# Nanobody substitutions at the surface of a PilT domain protein

The target was a bacterial PilT domain protein, and its sequence here may represent a single domain.

Target sequence: MPKLLFDSFALLRFLQKEPGAEKVRELLQRVATGQAVGLINAINVGEIIYLTQRRFGEQKKLATFVNLSRLGLEILPYPNELIFRAAELKARHLISYADAFALASALEHEADLVTGDPEFNHVSHLVNIIRV

Starting nanobody sequence: QVQLQESGGGLVQPGGSLRLSCAASGRDADLDYVSWFRQAPGKEREFVAVAIFSFGLIFYADSVQGRFTVSRDDAKNTVYLQMNSLKPEDTAVYYCAIKQLTSSGGPKYYWGQGTQVTVSA

The two are predicted to dock like this:
Amino acid sequence: MPKLLFDSFALLRFLQKEPGAEKVRELLQRVATGQAVGLINAINVGEIIYLTQRRFGEQKKLATFVNLSRLGLEILPYPNELIFRAAELKARHLISYADAFALASALEHEADLVTGDPEFNHVSHLVNIIRV
Amino acid sequence: QVQLQESGGGLVQPGGSLRLSCAASGRDADLDYVSWFRQAPGKEREFVAVAIFSFGLIFYADSVQGRFTVSRDDAKNTVYLQMNSLKPEDTAVYYCAIKQLTSSGGPKYYWGQGTQVTVSA
Repeated sequence: MPKLLFDSFALLRFLQKEPGAEKVRELLQRVATGQAVGLINAINVGEIIYLTQRRFGEQKKLATFVNLSRLGLEILPYPNELIFRAAELKARHLISYADAFALASALEHEADLVTGDPEFNHVSHLVNIIRV
Repeated sequence: QVQLQESGGGLVQPGGSLRLSCAASGRDADLDYVSWFRQAPGKEREFVAVAIFSFGLIFYADSVQGRFTVSRDDAKNTVYLQMNSLKPEDTAVYYCAIKQLTSSGGPKYYWGQGTQVTVSA
């Protein structure tokens, strides 16, 4: 069964009803109908939390987190070993540290990376990328 | 600790209708992400419908699209599966399930006991 790992910004498009949300909805439908496993790592959840609170305040952040928790996604832990692997990916590739965490999780779990960030073009040979 | 109880199954003629209910009880039961599955004797359990009510998202298997409808009554903490235009191939035990995020971050299904639906001429 395919595994879909969502980065923070891809999921925010759906959660905040932004342009591109419909593509994310289609992927969430695959998860809901049992055609895919949906994943997000804890670092990306943390990113959603601070970005939402910074931009829209605590009330909107709380609502967004509740909505996130209801999407049927597995929240993946981020153990030390995987953090160290992400750091090595950051050292070898022209990606942000935040993107390195998403990439490391996708590799560890053999998941397709769901993202709208063109920065991942630099590493498309390492992981299957689903653009949103 | 989450408990689900299906009801409303029975024997019906082809073309008939039944309304299944899924009632939840227990601490922290949340009828938001609710699925219906069915299992005929000797076959694998198959997906019938899923709703994520907080998002207004409802999806159906192709075999039941247009005939089955999922709804929720918040006052009764109950989800329904309205089954119309029933066919003999709809004969199965029907299960409701909810999917909830655990404290460890993994989603978990909680299943009801099932209710028998029999469609026969």

The site comprised helical target residues, among them F14, L15, R25 to T33 and F65 to L71, together with a loop at G72 and L73 leading into a strand at E74 and I75. The 121-residue binder initially met target R70 with CDR1, the helical surface with CDR2, and the loop and strand with CDR3.

All structures and binding effects described here were computed, and none was measured. Each step applied script-chosen substitutions to the incumbent, the best binder up to that point.

## 1. Position 33

Substituting Y to N at position 33 left predicted binding about the same. The CDR1 tyrosine had rested against target A32, L71 and G72, whereas asparagine hydrogen-bonded to the backbone of target R70. Binder P107 also gained target G72, while binder F55 lost target R70. These exchanges apparently balanced, and the starting design remained the incumbent.

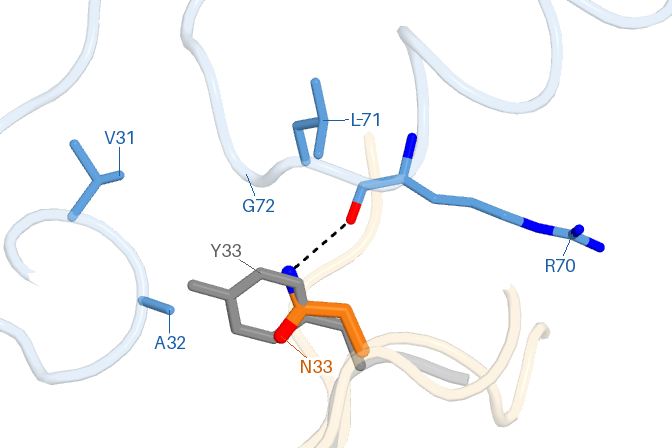
Y to N at position 33, with the old side chain gray, the new one orange, and target V31, A32, R70, L71 and G72 blue. Here and below, any dashes link polar atoms that lie close in one sampled model; the discussion ignores those that don't recur across predictions.

## 2. Position 99

The variant with K to L at position 99 showed greatly reduced predicted binding and was dropped. The CDR3 lysine had lain against target G72 and hydrogen-bonded to its backbone. Leucine, whose side chain cannot donate that bond, only grazed G72. The lost bond may have contributed, but need not explain so large a decline.

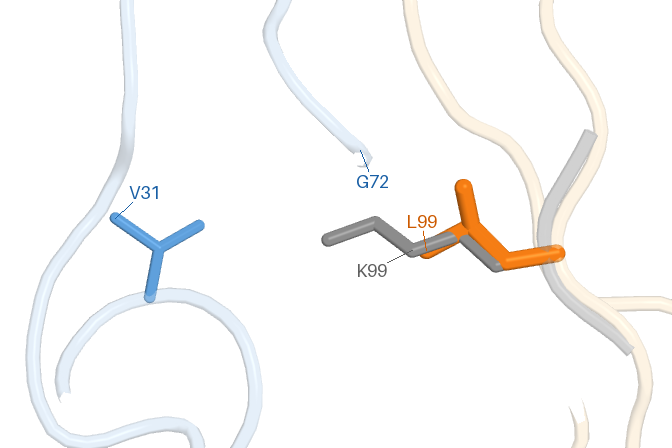
K to L at position 99, beside target V31 and G72.

## 3. Position 50

Next came V to S at position 50, which sharply worsened modelled binding and was discarded. The CDR2 valine had sat against target A32, but the variant could not be placed reliably. A small polar serine was probably a poor partner for alanine's methyl group.

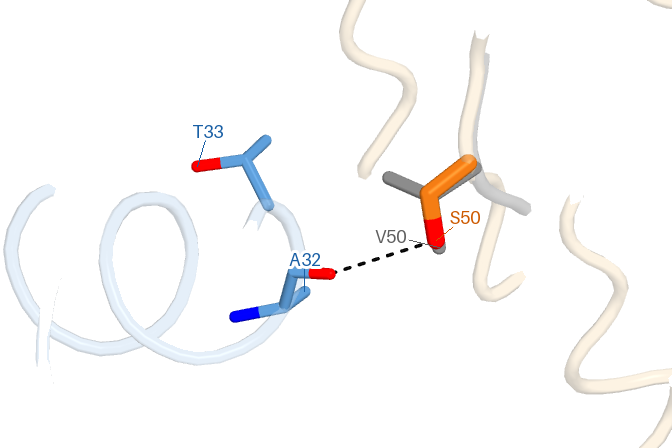
V to S at position 50, with target A32 and T33.

## 4. Positions 57 and 101

With L to R at position 57 and L to N at position 101, the predicted interaction suffered badly. Binder L57 in CDR2 had touched target R25, and binder L101 in CDR3 had touched target S69 and I75. No dependable binding arrangement emerged, and the pair was dropped. Repulsion between the arginines was plausible, but neither substitution was tested alone.

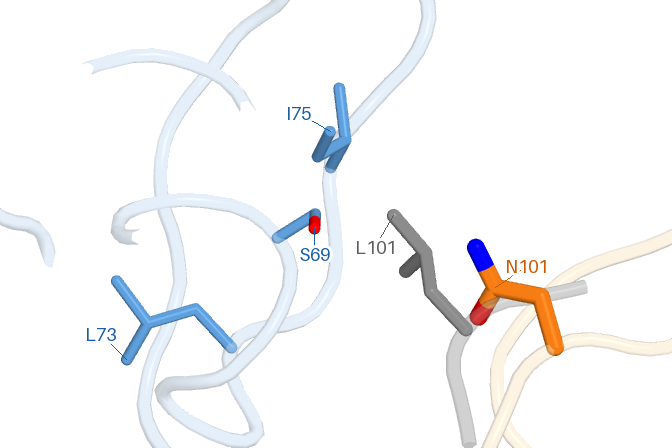
L to N at position 101, overlaid on the incumbent's pose near target S69, L73 and I75.

## 5. Position 57

Under the substitution L to W at position 57, binding was predicted to be disfavoured. Leucine had contacted only target R25, while tryptophan also reached target F14 and L28. Binder V50 gained target T33, but binder F55 lost target L15. The rigid, bulky indole may have crowded its surroundings despite the added contacts. Leucine stayed.

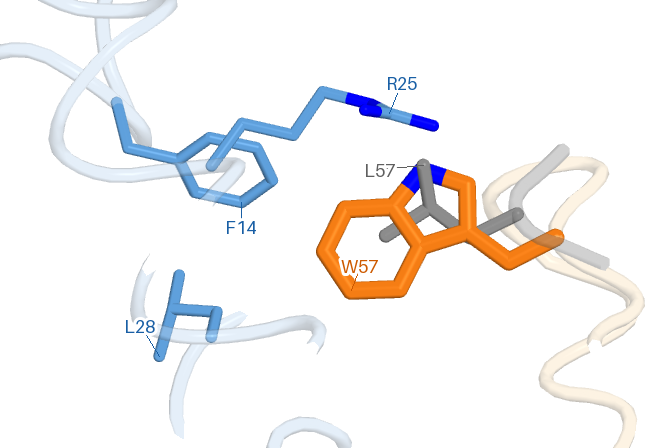
L to W at position 57, among target F14, R25 and L28.

## 6. Positions 55 and 57

Combining F to W at position 55 with L to V at position 57 rendered the binder much weaker in prediction. In CDR2, binder F55 had nestled among target F14, L15, N67, R70 and L71, with binder L57 against target R25. The variant had no trustworthy placement and was set aside. The larger ring, the shorter valine, or both could have spoiled the fit.

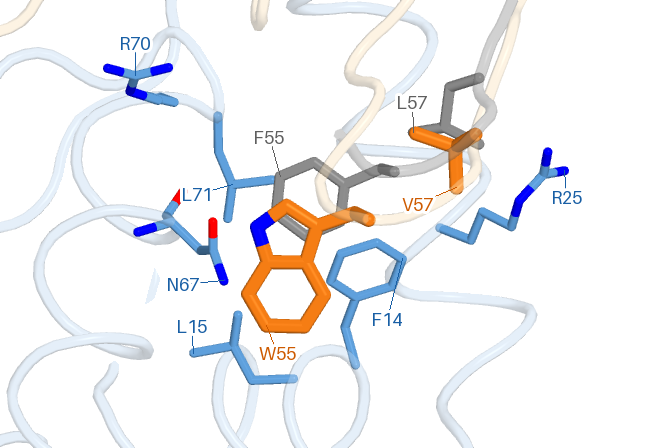
F to W at position 55 and L to V at position 57, with target F14, L15, R25, N67, R70 and L71.

## 7. Positions 50 and 52

The variant carrying V to M at position 50 and I to E at position 52 showed far poorer computed binding. Binder V50 had met target A32, while its CDR2 neighbour I52 only brushed target A32 and R70. The new geometry was uncertain, leaving crowding by methionine and burial of glutamate's charge as possible causes. Neither substitution was kept.

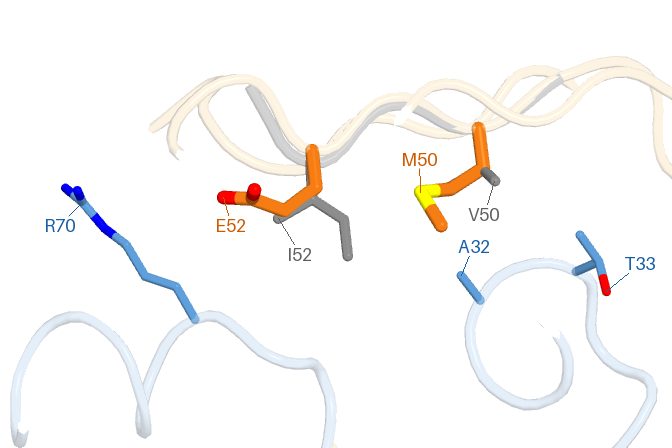
V to M at position 50 and I to E at position 52, overlaid on the incumbent's pose beside target A32, T33 and R70.

## 8. Positions 52 and 55

This step paired I to L at position 52 with F to M at position 55, which greatly worsened predicted binding. Binder I52 had been marginal to the interface, whereas binder F55 had occupied the hydrophobic patch around target F14, L15 and L71. Losing the ring seemed the likelier cause, though no reliable complex was available to support this. The incumbent stood.

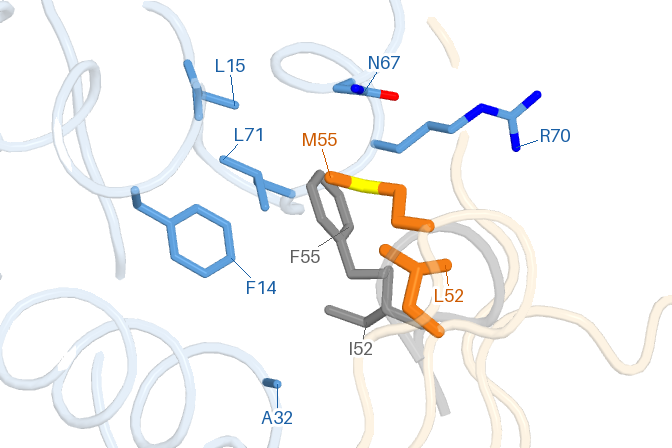
F to M at position 55 and I to L at position 52, with target F14, L15, A32, N67, R70 and L71.

## 9. Positions 52 and 101

With I to L at position 52 and L to V at position 101, the modelled interaction was essentially unaffected. Binder L52 still skimmed target A32 and R70. Valine lost target I75 and scarcely reached target S69, and binder F55 lost target L15, so these contacts appeared dispensable. The pair was not adopted, but tolerance of binder L52 pointed further towards position 55 as the problem in step 8.

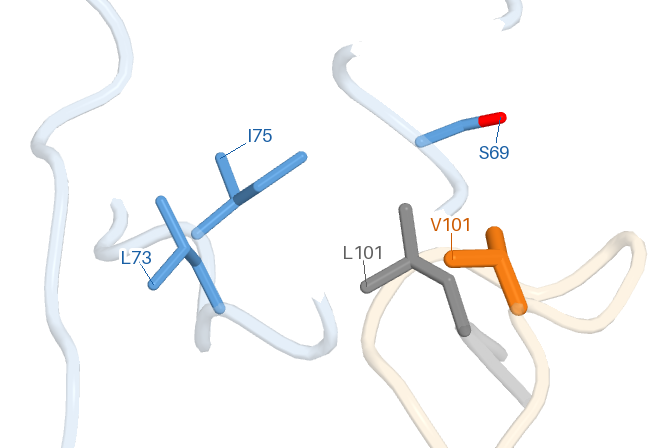
L to V at position 101, near target S69, L73 and I75.

## 10. Positions 55 and 101

Under F to P at position 55 and L to G at position 101, binding was predicted to be strongly disfavoured. The pair removed both the ring on the target's hydrophobic patch and the side chain against target S69 and I75, and yielded no credible complex. Proline restricts a backbone and glycine loosens it, so altered loop shapes may also have mattered. Both were discarded.

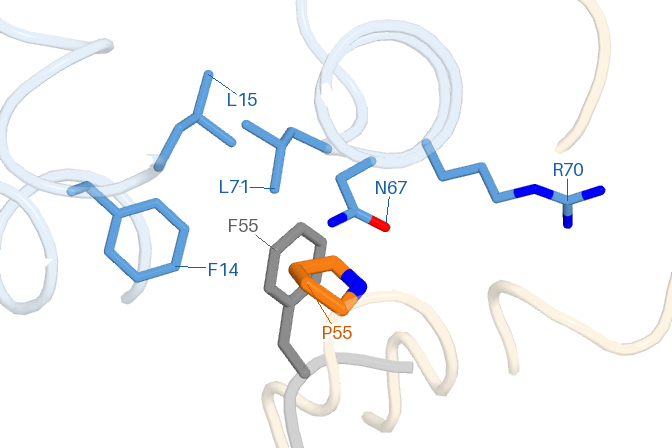
F to P at position 55, with target F14, L15, N67, R70 and L71.

## 11. Positions 104 and 109

Substituting S to T at position 104 and Y to D at position 109 made predicted binding neither stronger nor weaker. In CDR3, binder S104 had only grazed target I75, and neither its replacement nor either residue at 109 held a steady target contact. Binder K99 lost its hydrogen bond to target G72 without evident cost, so that bond alone did not explain step 2. The incumbent was retained.

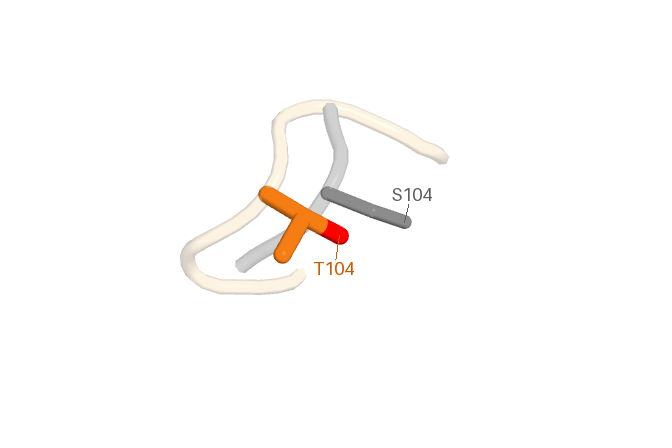
S to T at position 104, with no target residue near enough to draw.

## 12. Positions 33 and 55

The variant with Y to V at position 33 and F to L at position 55 showed severely reduced modelled binding and was dropped. Smaller aliphatic groups replaced two rings that had both touched target L71, and the binder's placement became uncertain. Lost aromatic packing was a reasonable explanation, though the two effects could not be separated.

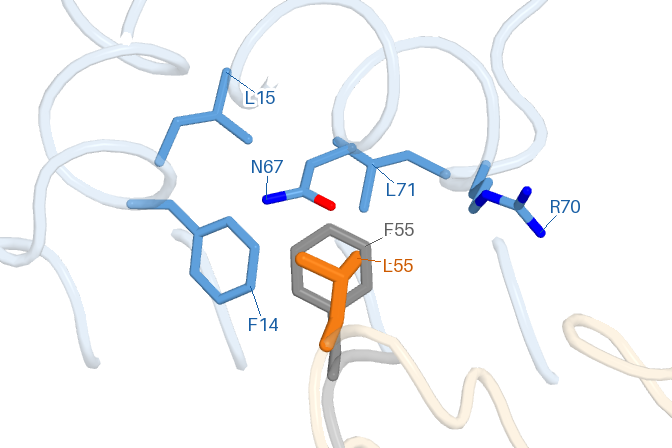
F to L at position 55, among target F14, L15, N67, R70 and L71.

## 13. Position 57

Then came L to M at position 57, which improved predicted binding. Methionine kept leucine's contact with target R25 and added target F14 and L28, although binder F59 lost R25. Tryptophan had reached the same residues and fared worse, suggesting that a slender, flexible chain fitted this largely hydrophobic space more comfortably. The variant became the incumbent.

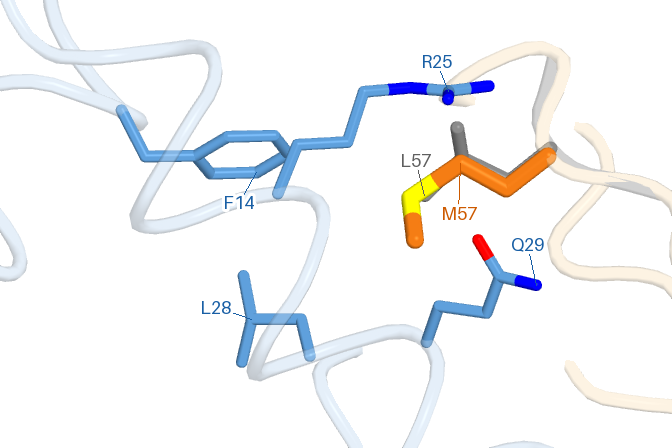
L to M at position 57, beside target F14, R25, L28 and Q29.

## 14. Positions 33 and 107

With Y to N at position 33 and P to L at position 107, the computed interaction benefited. Asparagine again traded tyrosine's packing for a hydrogen bond to the target R70 backbone. In CDR3, leucine kept proline's contacts with target L73 and E74 and added target G72. Binder V50 gained target T33, while binder K99 lost both its bond and its packing with G72.

Asparagine alone had been neutral in step 1, hinting at a role for leucine, but the background differed and leucine was never isolated. Both substitutions joined M57 in the incumbent.

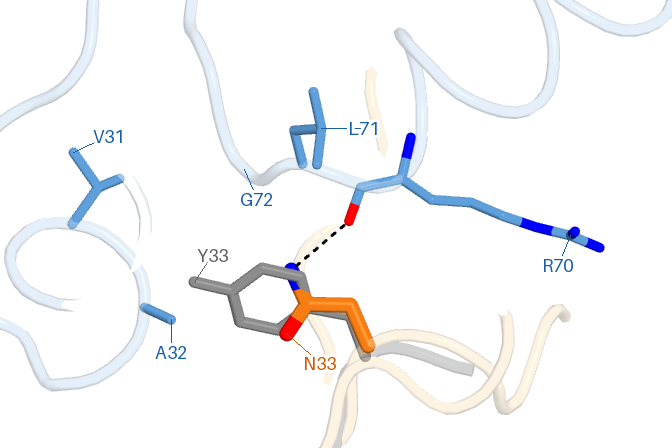
Y to N at position 33, with target V31, A32, R70, L71 and G72.

## 15. Position 54

Under S to A at position 54, binding was predicted to be largely unaffected. Both CDR2 side chains only brushed target N67 and R70, suggesting that the hydroxyl contributed little. Binder I52 settled against target R70 without evident benefit, and serine was kept.

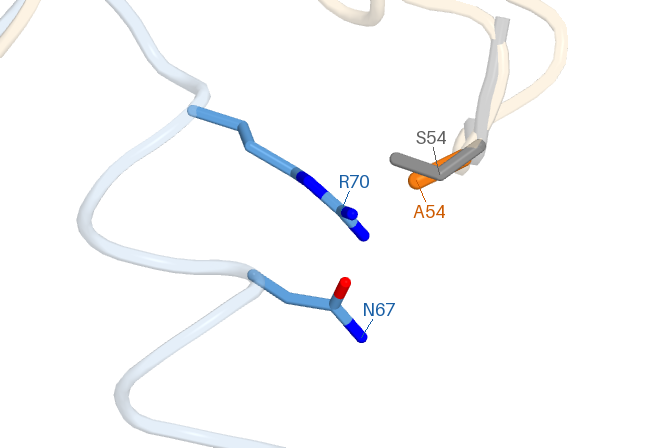
S to A at position 54, near target N67 and R70.

## 16. Position 59

Substituting F to R at position 59 left the binder's predicted affinity about level. Arginine preserved this CDR2 position's packing against target Q29 and T33, probably through its long aliphatic stem, and hydrogen-bonded to Q29. Binder S54 gained a hydrogen bond to target R70, and binder M57 reached target Q29. The cost of stripping water from polar groups may have offset these gains. Phenylalanine stayed.

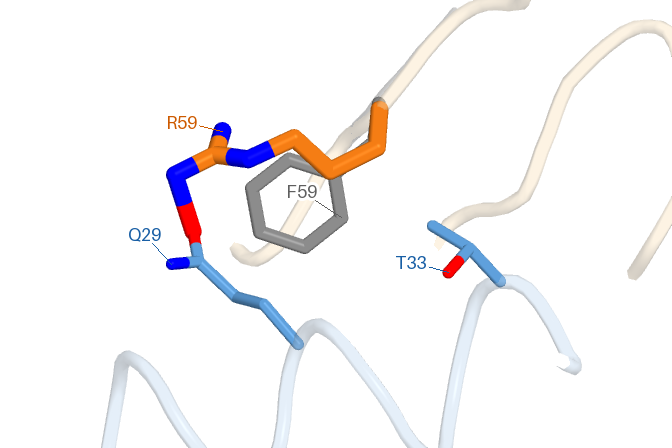
F to R at position 59, with target Q29 and T33.

## The resulting design and the target's preferences

The best design was the incumbent from step 14, predicted to bind better than the start. It carried Y to N at position 33, L to M at position 57 and P to L at position 107.

Final nanobody sequence: QVQLQESGGGLVQPGGSLRLSCAASGRDADLDNVSWFRQAPGKEREFVAVAIFSFGMIFYADSVQGRFTVSRDDAKNTVYLQMNSLKPEDTAVYYCAIKQLTSSGGLKYYWGQGTQVTVSA

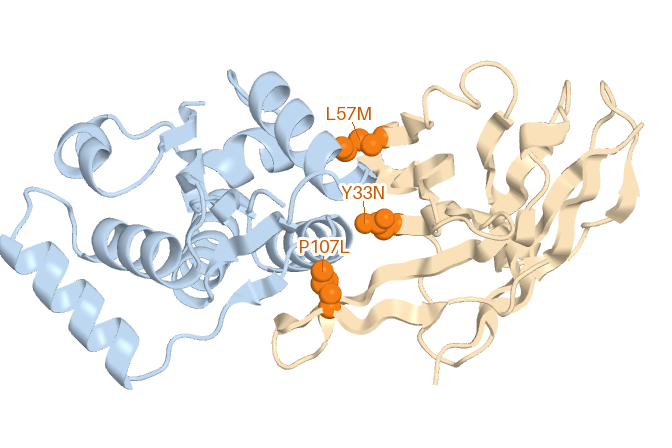
The final complex, with the target pale blue, the binder pale orange and side chains differing from the start as orange spheres.

The predictions favoured a hydrophobic CDR2 against the target's helices: binder F55 on target F14, L15 and L71, flexible binder M57 on target F14, R25 and L28, and compact binder V50 on target A32 and T33. In the preferred design, binder D30 and D32, neither ever varied, formed salt bridges with target R70, while binder N33 bonded to its backbone. Binder L107, favoured together with N33, covered target G72 to E74, and binder G105 paired backbones with target I75.

The predictions tolerated binder L52 with V101, T104 with D109, and A54 or R59 alone. They argued against serine at binder position 50, tryptophan at 57 and leucine at 99, the last for reasons the contacts left unclear. They also favoured keeping phenylalanine at 55, since every variant lacking it fared far worse, although each carried a second substitution.